Researcher: The target is a bacterial DUF4325 domain-containing protein: MVIELKKYGDVLTSRPAGKEAFLTMSAYNLKDINEDEKIEIDFNGIKVLTPSWADEVVTKIAVRFKNVTLINTENSSVQATLKTLREYSDLKI

The starting design is a 66-residue minibinder: SRRERVRRMLERLYVLYVQGEIKKFEEMLKRDAENSGSSRIKIAYEKYKKNPSSVFFYLNIFLWQL

Structure prediction before any mutation:
């Protein structure tokens, strides 16, 4: 399964918006998905990502599912956000 | 709330910085540090003045916290 973050916007900055995005994903994309299913989180098209938004979405997916891969993470704010979450939050991948 | 107001200020600063709008970033950072009453924004301004390249680290940490 591929989750395209750009469907939620190209500037992903607020924790409340992240919470809403995760609720939407849980209802439509992640409904009835086995924890062993392969999930790719696609950062293509993201111009700005903050740790607050990503912690509500990316961290939660990575904790819930066993087989998660992050793809197209070249953007500098995405790199900085992932580094922050790996150091200060529960992002293990 | 005060927490959400500070978060939105930091988000606007973050967006300006990442998009390369450095002149607008500096103007807004100085104004917000002087007027907001936020210790986080004041710290970001002090770090920026001392070493401009360090500010992005603090913006990331503060936004993670909020």
């Amino acid at each position: 399964m591929v989750i395209e973050l750009k469907k939620y916007g190209d500037v992903l900055t607020s924790r409340p918006a992240g919470k809403e995005a995760f609720l939407t994903m849980s209802a439509y994309n992640l409904k009835d998905i086995n924890e062993d299913e392969k999930i790719e989180i696609d950062f293509n098209g993201i111009k700005v990502l903050t740790p607050s938004w990503a912690d509500e979405v990316v961290t939660k997916i990575a904790v819930r599912f066993k087989n998660v891969t992050l793809i197209n993470t070249e953007n500098s704010s995405v790199q900085a956000t992932l580094k922050t979450l790996r150091e200060y939050s529960d992002l293990k991948i | 709330s005060r927490r959400e107001r500070v978060r939105r200020m930091l988000e606007r600063l973050y967006v300006l910085y990442v998009q390369g709008e450095i002149k607008k970033f500096e103007e807004m950072l100085k104004r917000d540090a002087e007027n907001s009453g936020s210790s986080r924004i004041k710290i970001a301004y002090e770090k920026y003045k001392k070493n401009p390249s360090s500010v992005f680290f603090y913006l990331n940490i503060f936004l993670w916290q909020l």

Where do they meet?

Modeller: Binder helix 1 lies against target loops around Thr13 and Val48, while helix 4 faces the target helices bearing Pro51, Ala80 and Tyr88. The structures are computed, so every effect on binding is a prediction, not a measurement.

Researcher: What does E11N/V15Y/F57Y/I61N do to the binder?

Modeller: Glu11 contacts target Thr13 and Ser14, and Ile61 target Tyr88; Val15 and Phe57 only graze the site. The model rates the variant less likely to bind. It has no reliable placement, leaving the cause unclear.

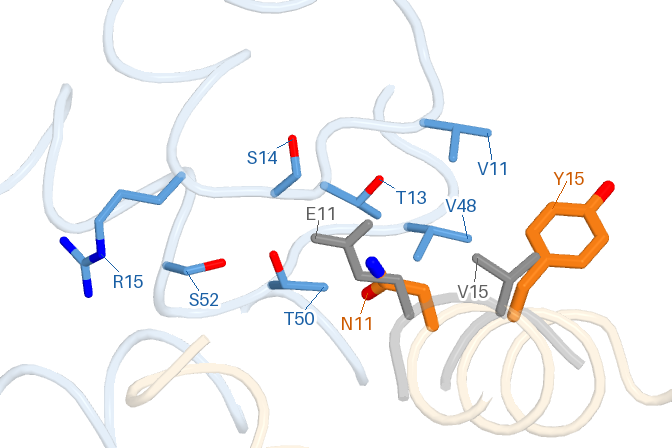
E11N/V15Y near target Thr13, Ser14 and Val48, with old side chains gray, new ones orange and target residues blue. These views use one predicted model apiece and draw its polar contacts as dashes; a bond that most other predictions lack is treated as absent in the text.

Researcher: And Y14Q/V15A/L63R?

Modeller: Tyr14 covers target Val48 to Thr50 and Ser77, hydrogen-bonding to Leu49's backbone. Val15 brushes target Val48, and Leu63 meets target Thr50. Predicted binding becomes less likely, with no dependable pose. Lost hydrophobic packing may be responsible.

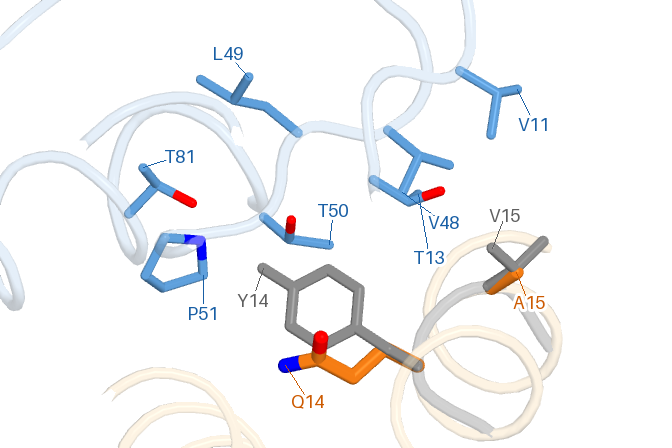
Y14Q/V15A overlaid on the earlier pose, by target Val48 and Leu49.

Researcher: What about W64F alone?

Modeller: Trp64 sits among target Pro51, Asp55, Thr84, Tyr88 and Ser89, its backbone bonded to Arg15. The modelled chance of binding hardly moves. Phenylalanine keeps those contacts and adds target Leu85, so a smaller ring seems sufficient. The starting design remains the template, our running best.

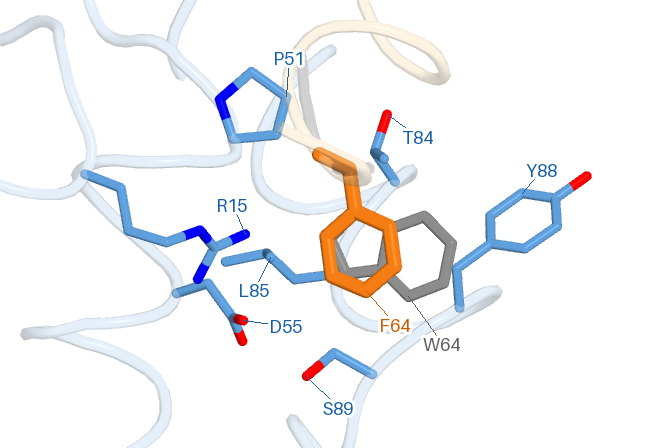
W64F among target Pro51, Leu85 and Tyr88.

Researcher: And N60Q?

Modeller: Asn60 rests against target Pro51 and Ala80. This variant is far more likely to bind, by the model, and becomes the template. Gln60 keeps both contacts and hydrogen-bonds to target Thr81 and Thr84. Its extra methylene probably positions the amide more comfortably between their hydroxyls.

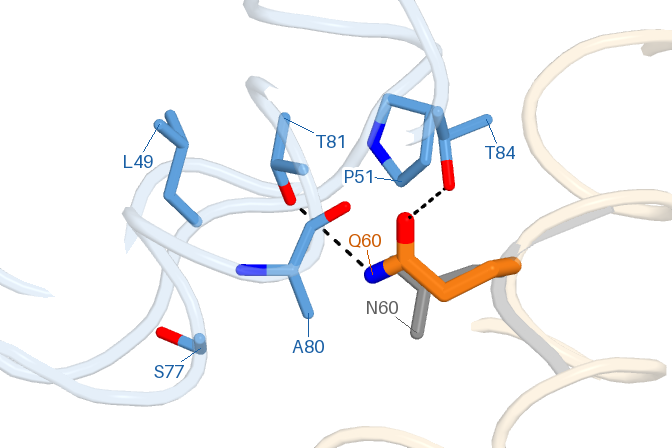
N60Q beside target Pro51, Thr81 and Thr84.

Researcher: How does E11L/Y14I/V15T fare?

Modeller: Glu11 meets target Thr13 and Ser14, Tyr14 bonds to target Leu49, and Val15 skims target Val48. The model makes binding far less likely and finds no convincing pose. Losing tyrosine's ring and hydroxyl is a plausible cause, though not isolated.

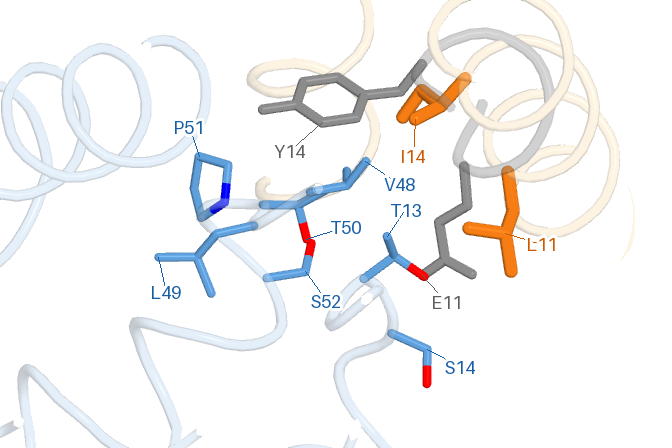
E11L/Y14I near target Thr13, Ser14 and Leu49.

Researcher: And Y14F/L63S/L66Y?

Modeller: Tyr14 bonds to target Leu49, Leu63 touches target Thr50, and Leu66's backbone bonds to target Arg15. Binding is predicted to be much less likely. Both hydrogen bonds disappear, although Phe14 still lies on the loop. Ser63 shifts to target Pro51, and Tyr66 makes only glancing contact. The missing bonds may outweigh packing gained elsewhere.

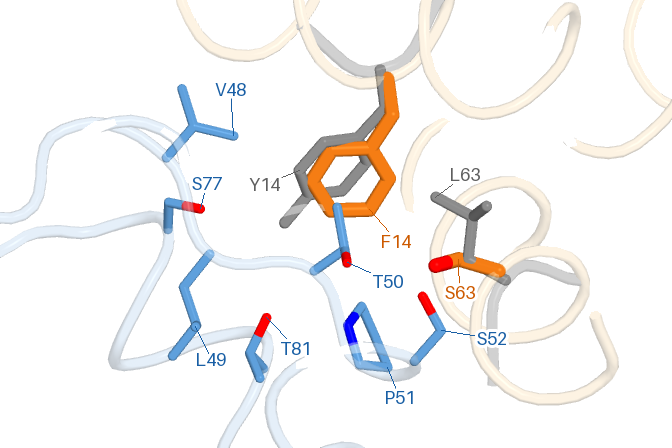
Y14F/L63S beside target Leu49, Thr50 and Pro51.

Researcher: What happens with E11M/V18E/I61K?

Modeller: Glu11 lies against target Thr13 and Ser14, Val18 against target Ser77, and Ile61 against target Tyr88. The computed likelihood of binding falls sharply. No trustworthy pose emerges; charges may be poorly tolerated where nonpolar side chains sat.

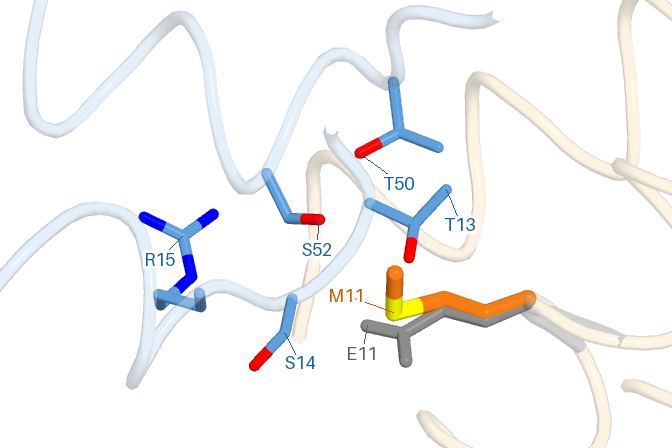
E11M overlaid on the earlier pose, near target Thr13 and Ser14.

Researcher: And R7Y/E11R/F56N/L63I?

Modeller: In order, the old residues touch target Pro16, Thr13 with Ser14, Ala80, and Thr50. By the model, this one is less likely to bind. Tyr7 gains hydrogen bonds to target Thr13, Arg15 and Ser52, while Arg11 and Ile63 keep their partners. But Asn56 nearly leaves target Ala80, and Leu66 loses its backbone bond, perhaps outweighing the gains.

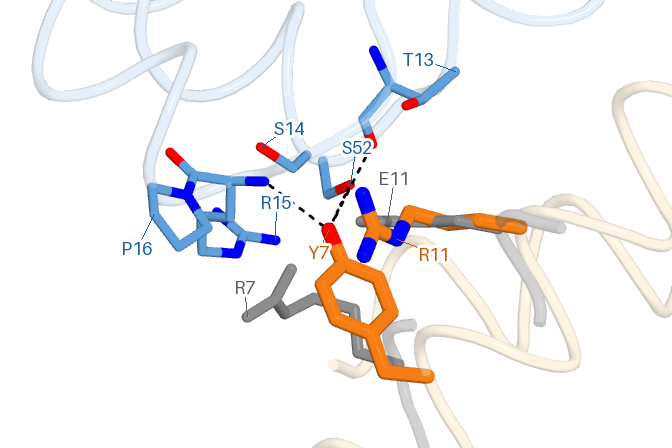
R7Y/E11R near target Thr13, Arg15 and Ser52.

Researcher: What about L63Q by itself?

Modeller: Leu63 leans on target Thr50. The mutation leaves the design far less likely to bind in the model. Gln63 keeps that contact and adds a hydrogen bond, so the contacts don't explain the drop. Burying a polar amide may cost more than the bond repays.

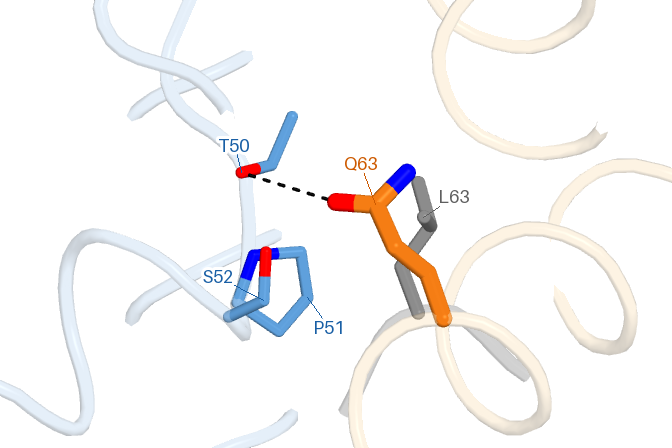
L63Q beside target Thr50, Pro51 and Ser52.

Researcher: And Q60M?

Modeller: Gln60 hydrogen-bonds to target Thr81 and Thr84. With methionine, modelled binding is much less likely, and the placement is uncertain. Methionine has similar length but no amide, suggesting that these threonines need a polar partner.

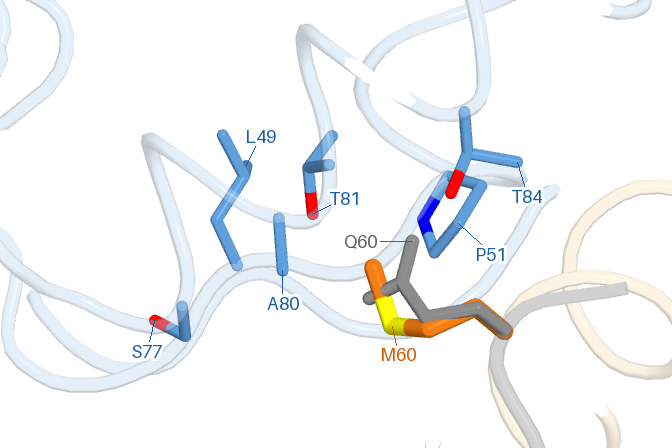
Q60M near target Thr81 and Thr84.

Researcher: How about V18A/Q19L/E26A/D32E?

Modeller: Val18 touches target Ser77 and Gln19 target Val48; Glu26 and Asp32, on binder helix 2, have no lasting contact. The model finds this more likely to bind, and all four mutations enter the template. Ala18 and Leu19 both meet target Val48, while Tyr14 gains a bond to target Thr81. Nonpolar cover for that valine may help, but no mutation is tested alone.

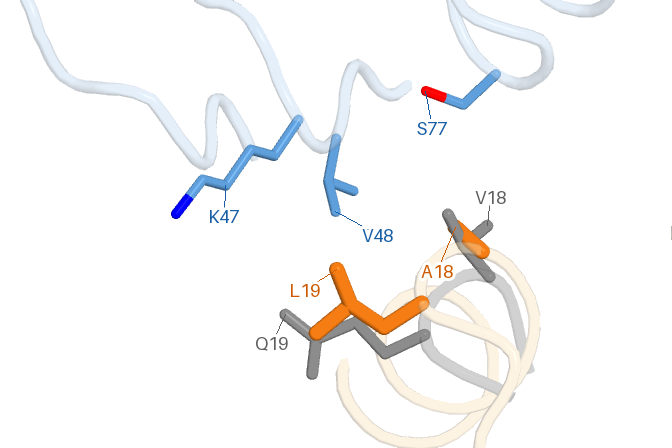
V18A/Q19L beside target Lys47, Val48 and Ser77.

Researcher: And E27K/K42S/W64F?

Modeller: Binder Glu27 and Lys42 lie off the interface, while Trp64 sits between target Pro51 and Tyr88. Binding is predicted to be about as likely as before, so the template stays. Phe64 fills much the same space, again apparently an adequate substitute.

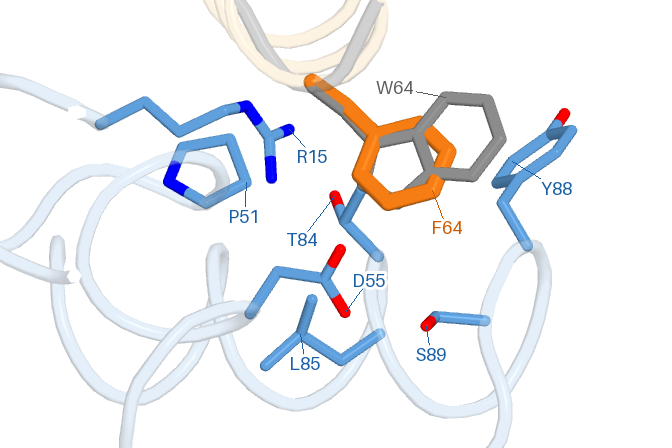
W64F among target Pro51, Asp55 and Tyr88.

Researcher: What does E11Y/V15W/L66Q do?

Modeller: Glu11 bonds to the backbone of target Ser14, Val15 contacts target Val48, and Leu66 grazes target Arg15. The variant comes out far less likely to bind, with no settled pose in the model. Two bulky rings may crowd the target's loops.

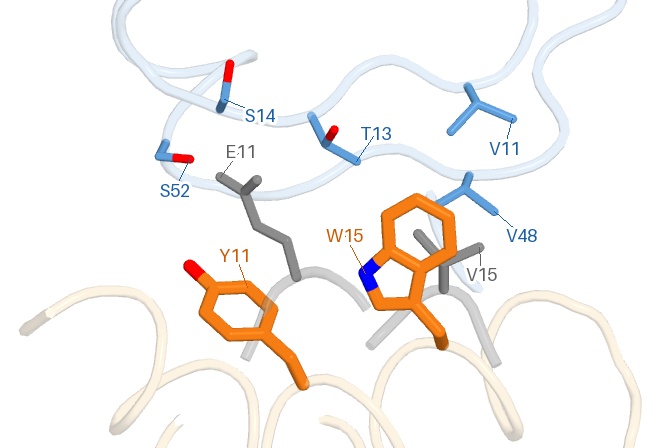
E11Y/V15W near target Ser14 and Val48.

Researcher: And R7Y/Y14D/A18M/F56Y?

Modeller: Arg7 brushes target Ser14 and Pro16, and Tyr14 bonds to target Leu49 and Thr81. Ala18 meets target Val48, and Phe56 target Ser77 and Ala80. Predicted chances of binding drop steeply. The pose is unreliable, but a short, charged aspartate seems a poor replacement for tyrosine.

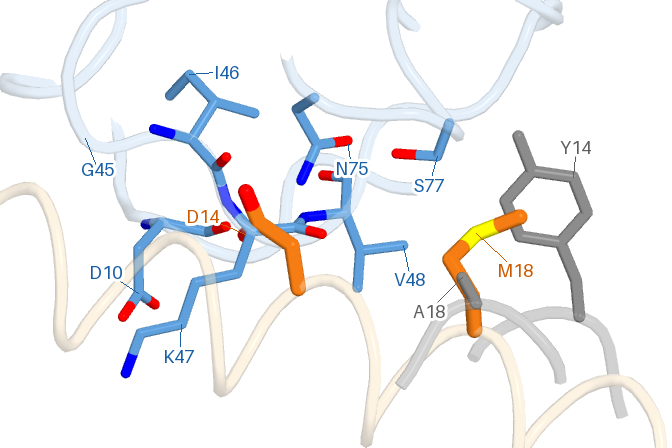
Y14D/A18M overlaid on the earlier pose, near target Val48 and Ser77.

Researcher: What about E11Q/Q60N/L63A?

Modeller: Glu11 bonds to target Ser14 and Gln60 to target Thr81 and Thr84, while Leu63 covers target Thr50 and Pro51. The model judges binding less likely. Asn60 keeps both bonds, so the shorter amide can reach. However, Gln11 leaves target Ser14, Ala63 trades target Pro51 for a backbone bond to Ser52, and binder Tyr14 loses some contacts. That scattered loosening may explain it.

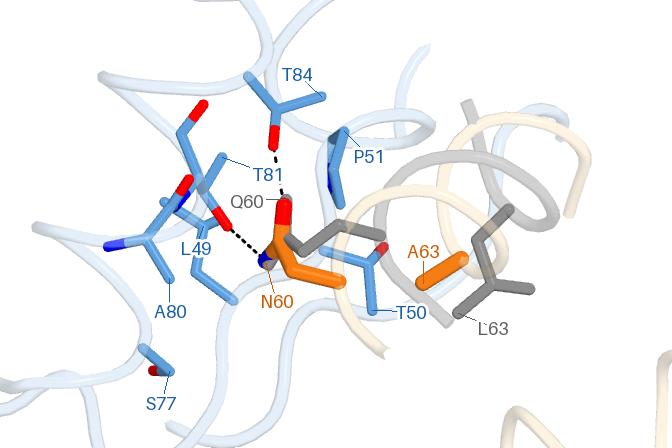
Q60N/L63A beside target Thr50, Thr81 and Thr84.

Researcher: And M9I/W64F/L66F?

Modeller: Met9 has no steady partner, Trp64 lies between target Pro51 and Tyr88, and Leu66 skims target Arg15. This design is more likely to bind, by the model, and becomes the template. Phe64 adds target Leu85, Phe66's backbone bonds to target Arg15, and Ile9 stays off the interface. Since W64F was neutral in an earlier round, the gain probably involves the other mutations or the combination.

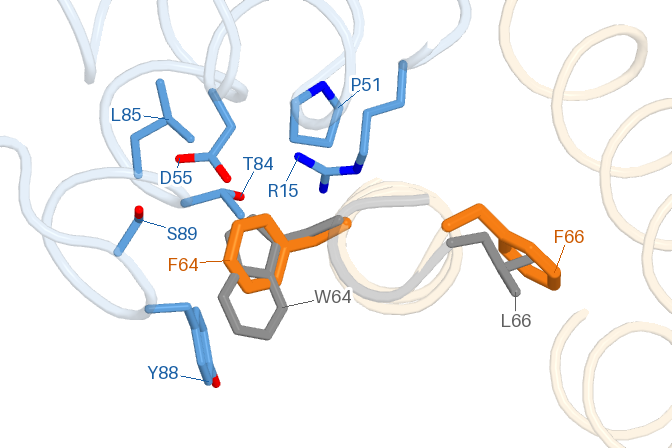
W64F/L66F near target Arg15, Leu85 and Tyr88.

Researcher: How does E27K/S39R/R40K fare?

Modeller: These positions, on binder helices 2 and 3, make no sustained target contact. The prediction is that binding becomes less likely, so the template stands. The new residues also lack partners, yet Glu11 loses packing with target Ser14, and Tyr14 loses target Pro51 and Thr81. No direct contact explains why.

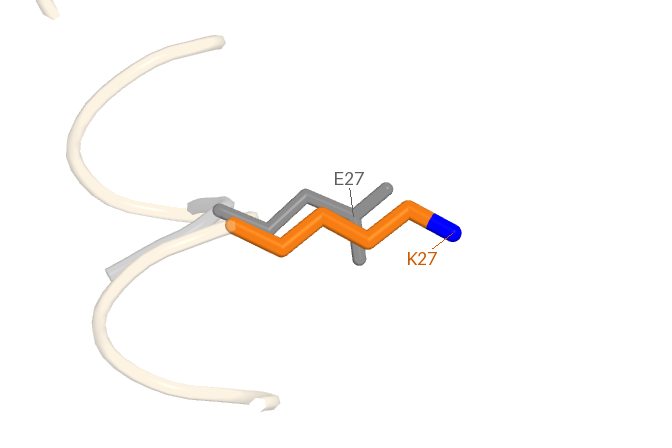
E27K, with no target residue close enough to draw.

Researcher: Which design is best overall?

Modeller: It carries M9I/V18A/Q19L/E26A/D32E/N60Q/W64F/L66F: SRRERVRRILERLYVLYALGEIKKFAEMLKREAENSGSSRIKIAYEKYKKNPSSVFFYLQIFLFQF

By the model, it is far more likely to bind than the starting design, and its interface is confidently predicted.

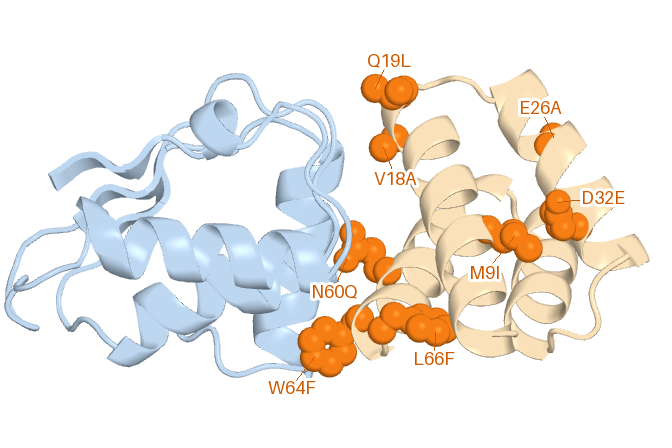
The final complex, target pale blue and binder pale orange, with mutated side chains as orange spheres.

Researcher: What does this target want from a binder?

Modeller: The predictions favor an amide at binder position 60, preferably glutamine, facing target Thr81 and Thr84, and leucine at 63 over target Thr50 and Pro51. Position 64 accepts tryptophan or phenylalanine against target Tyr88. Single mutations support those choices.

Combined mutations suggest keeping binder Tyr14, whose ring covers the target's Val48 loop and whose hydroxyl can bond to its backbone. They also favor binder Glu11 by target Ser14, modest nonpolar residues at 15, 18 and 19 around target Val48, and hydrophobic ones at 56, 61 and 66.

Avoid losing the amide at 60 or making 63 polar, and be wary of replacing Tyr14, placing large rings at 11 and 15, or adding charges at 18 and 61. Extra hydrogen bonds alone do not ensure a better prediction.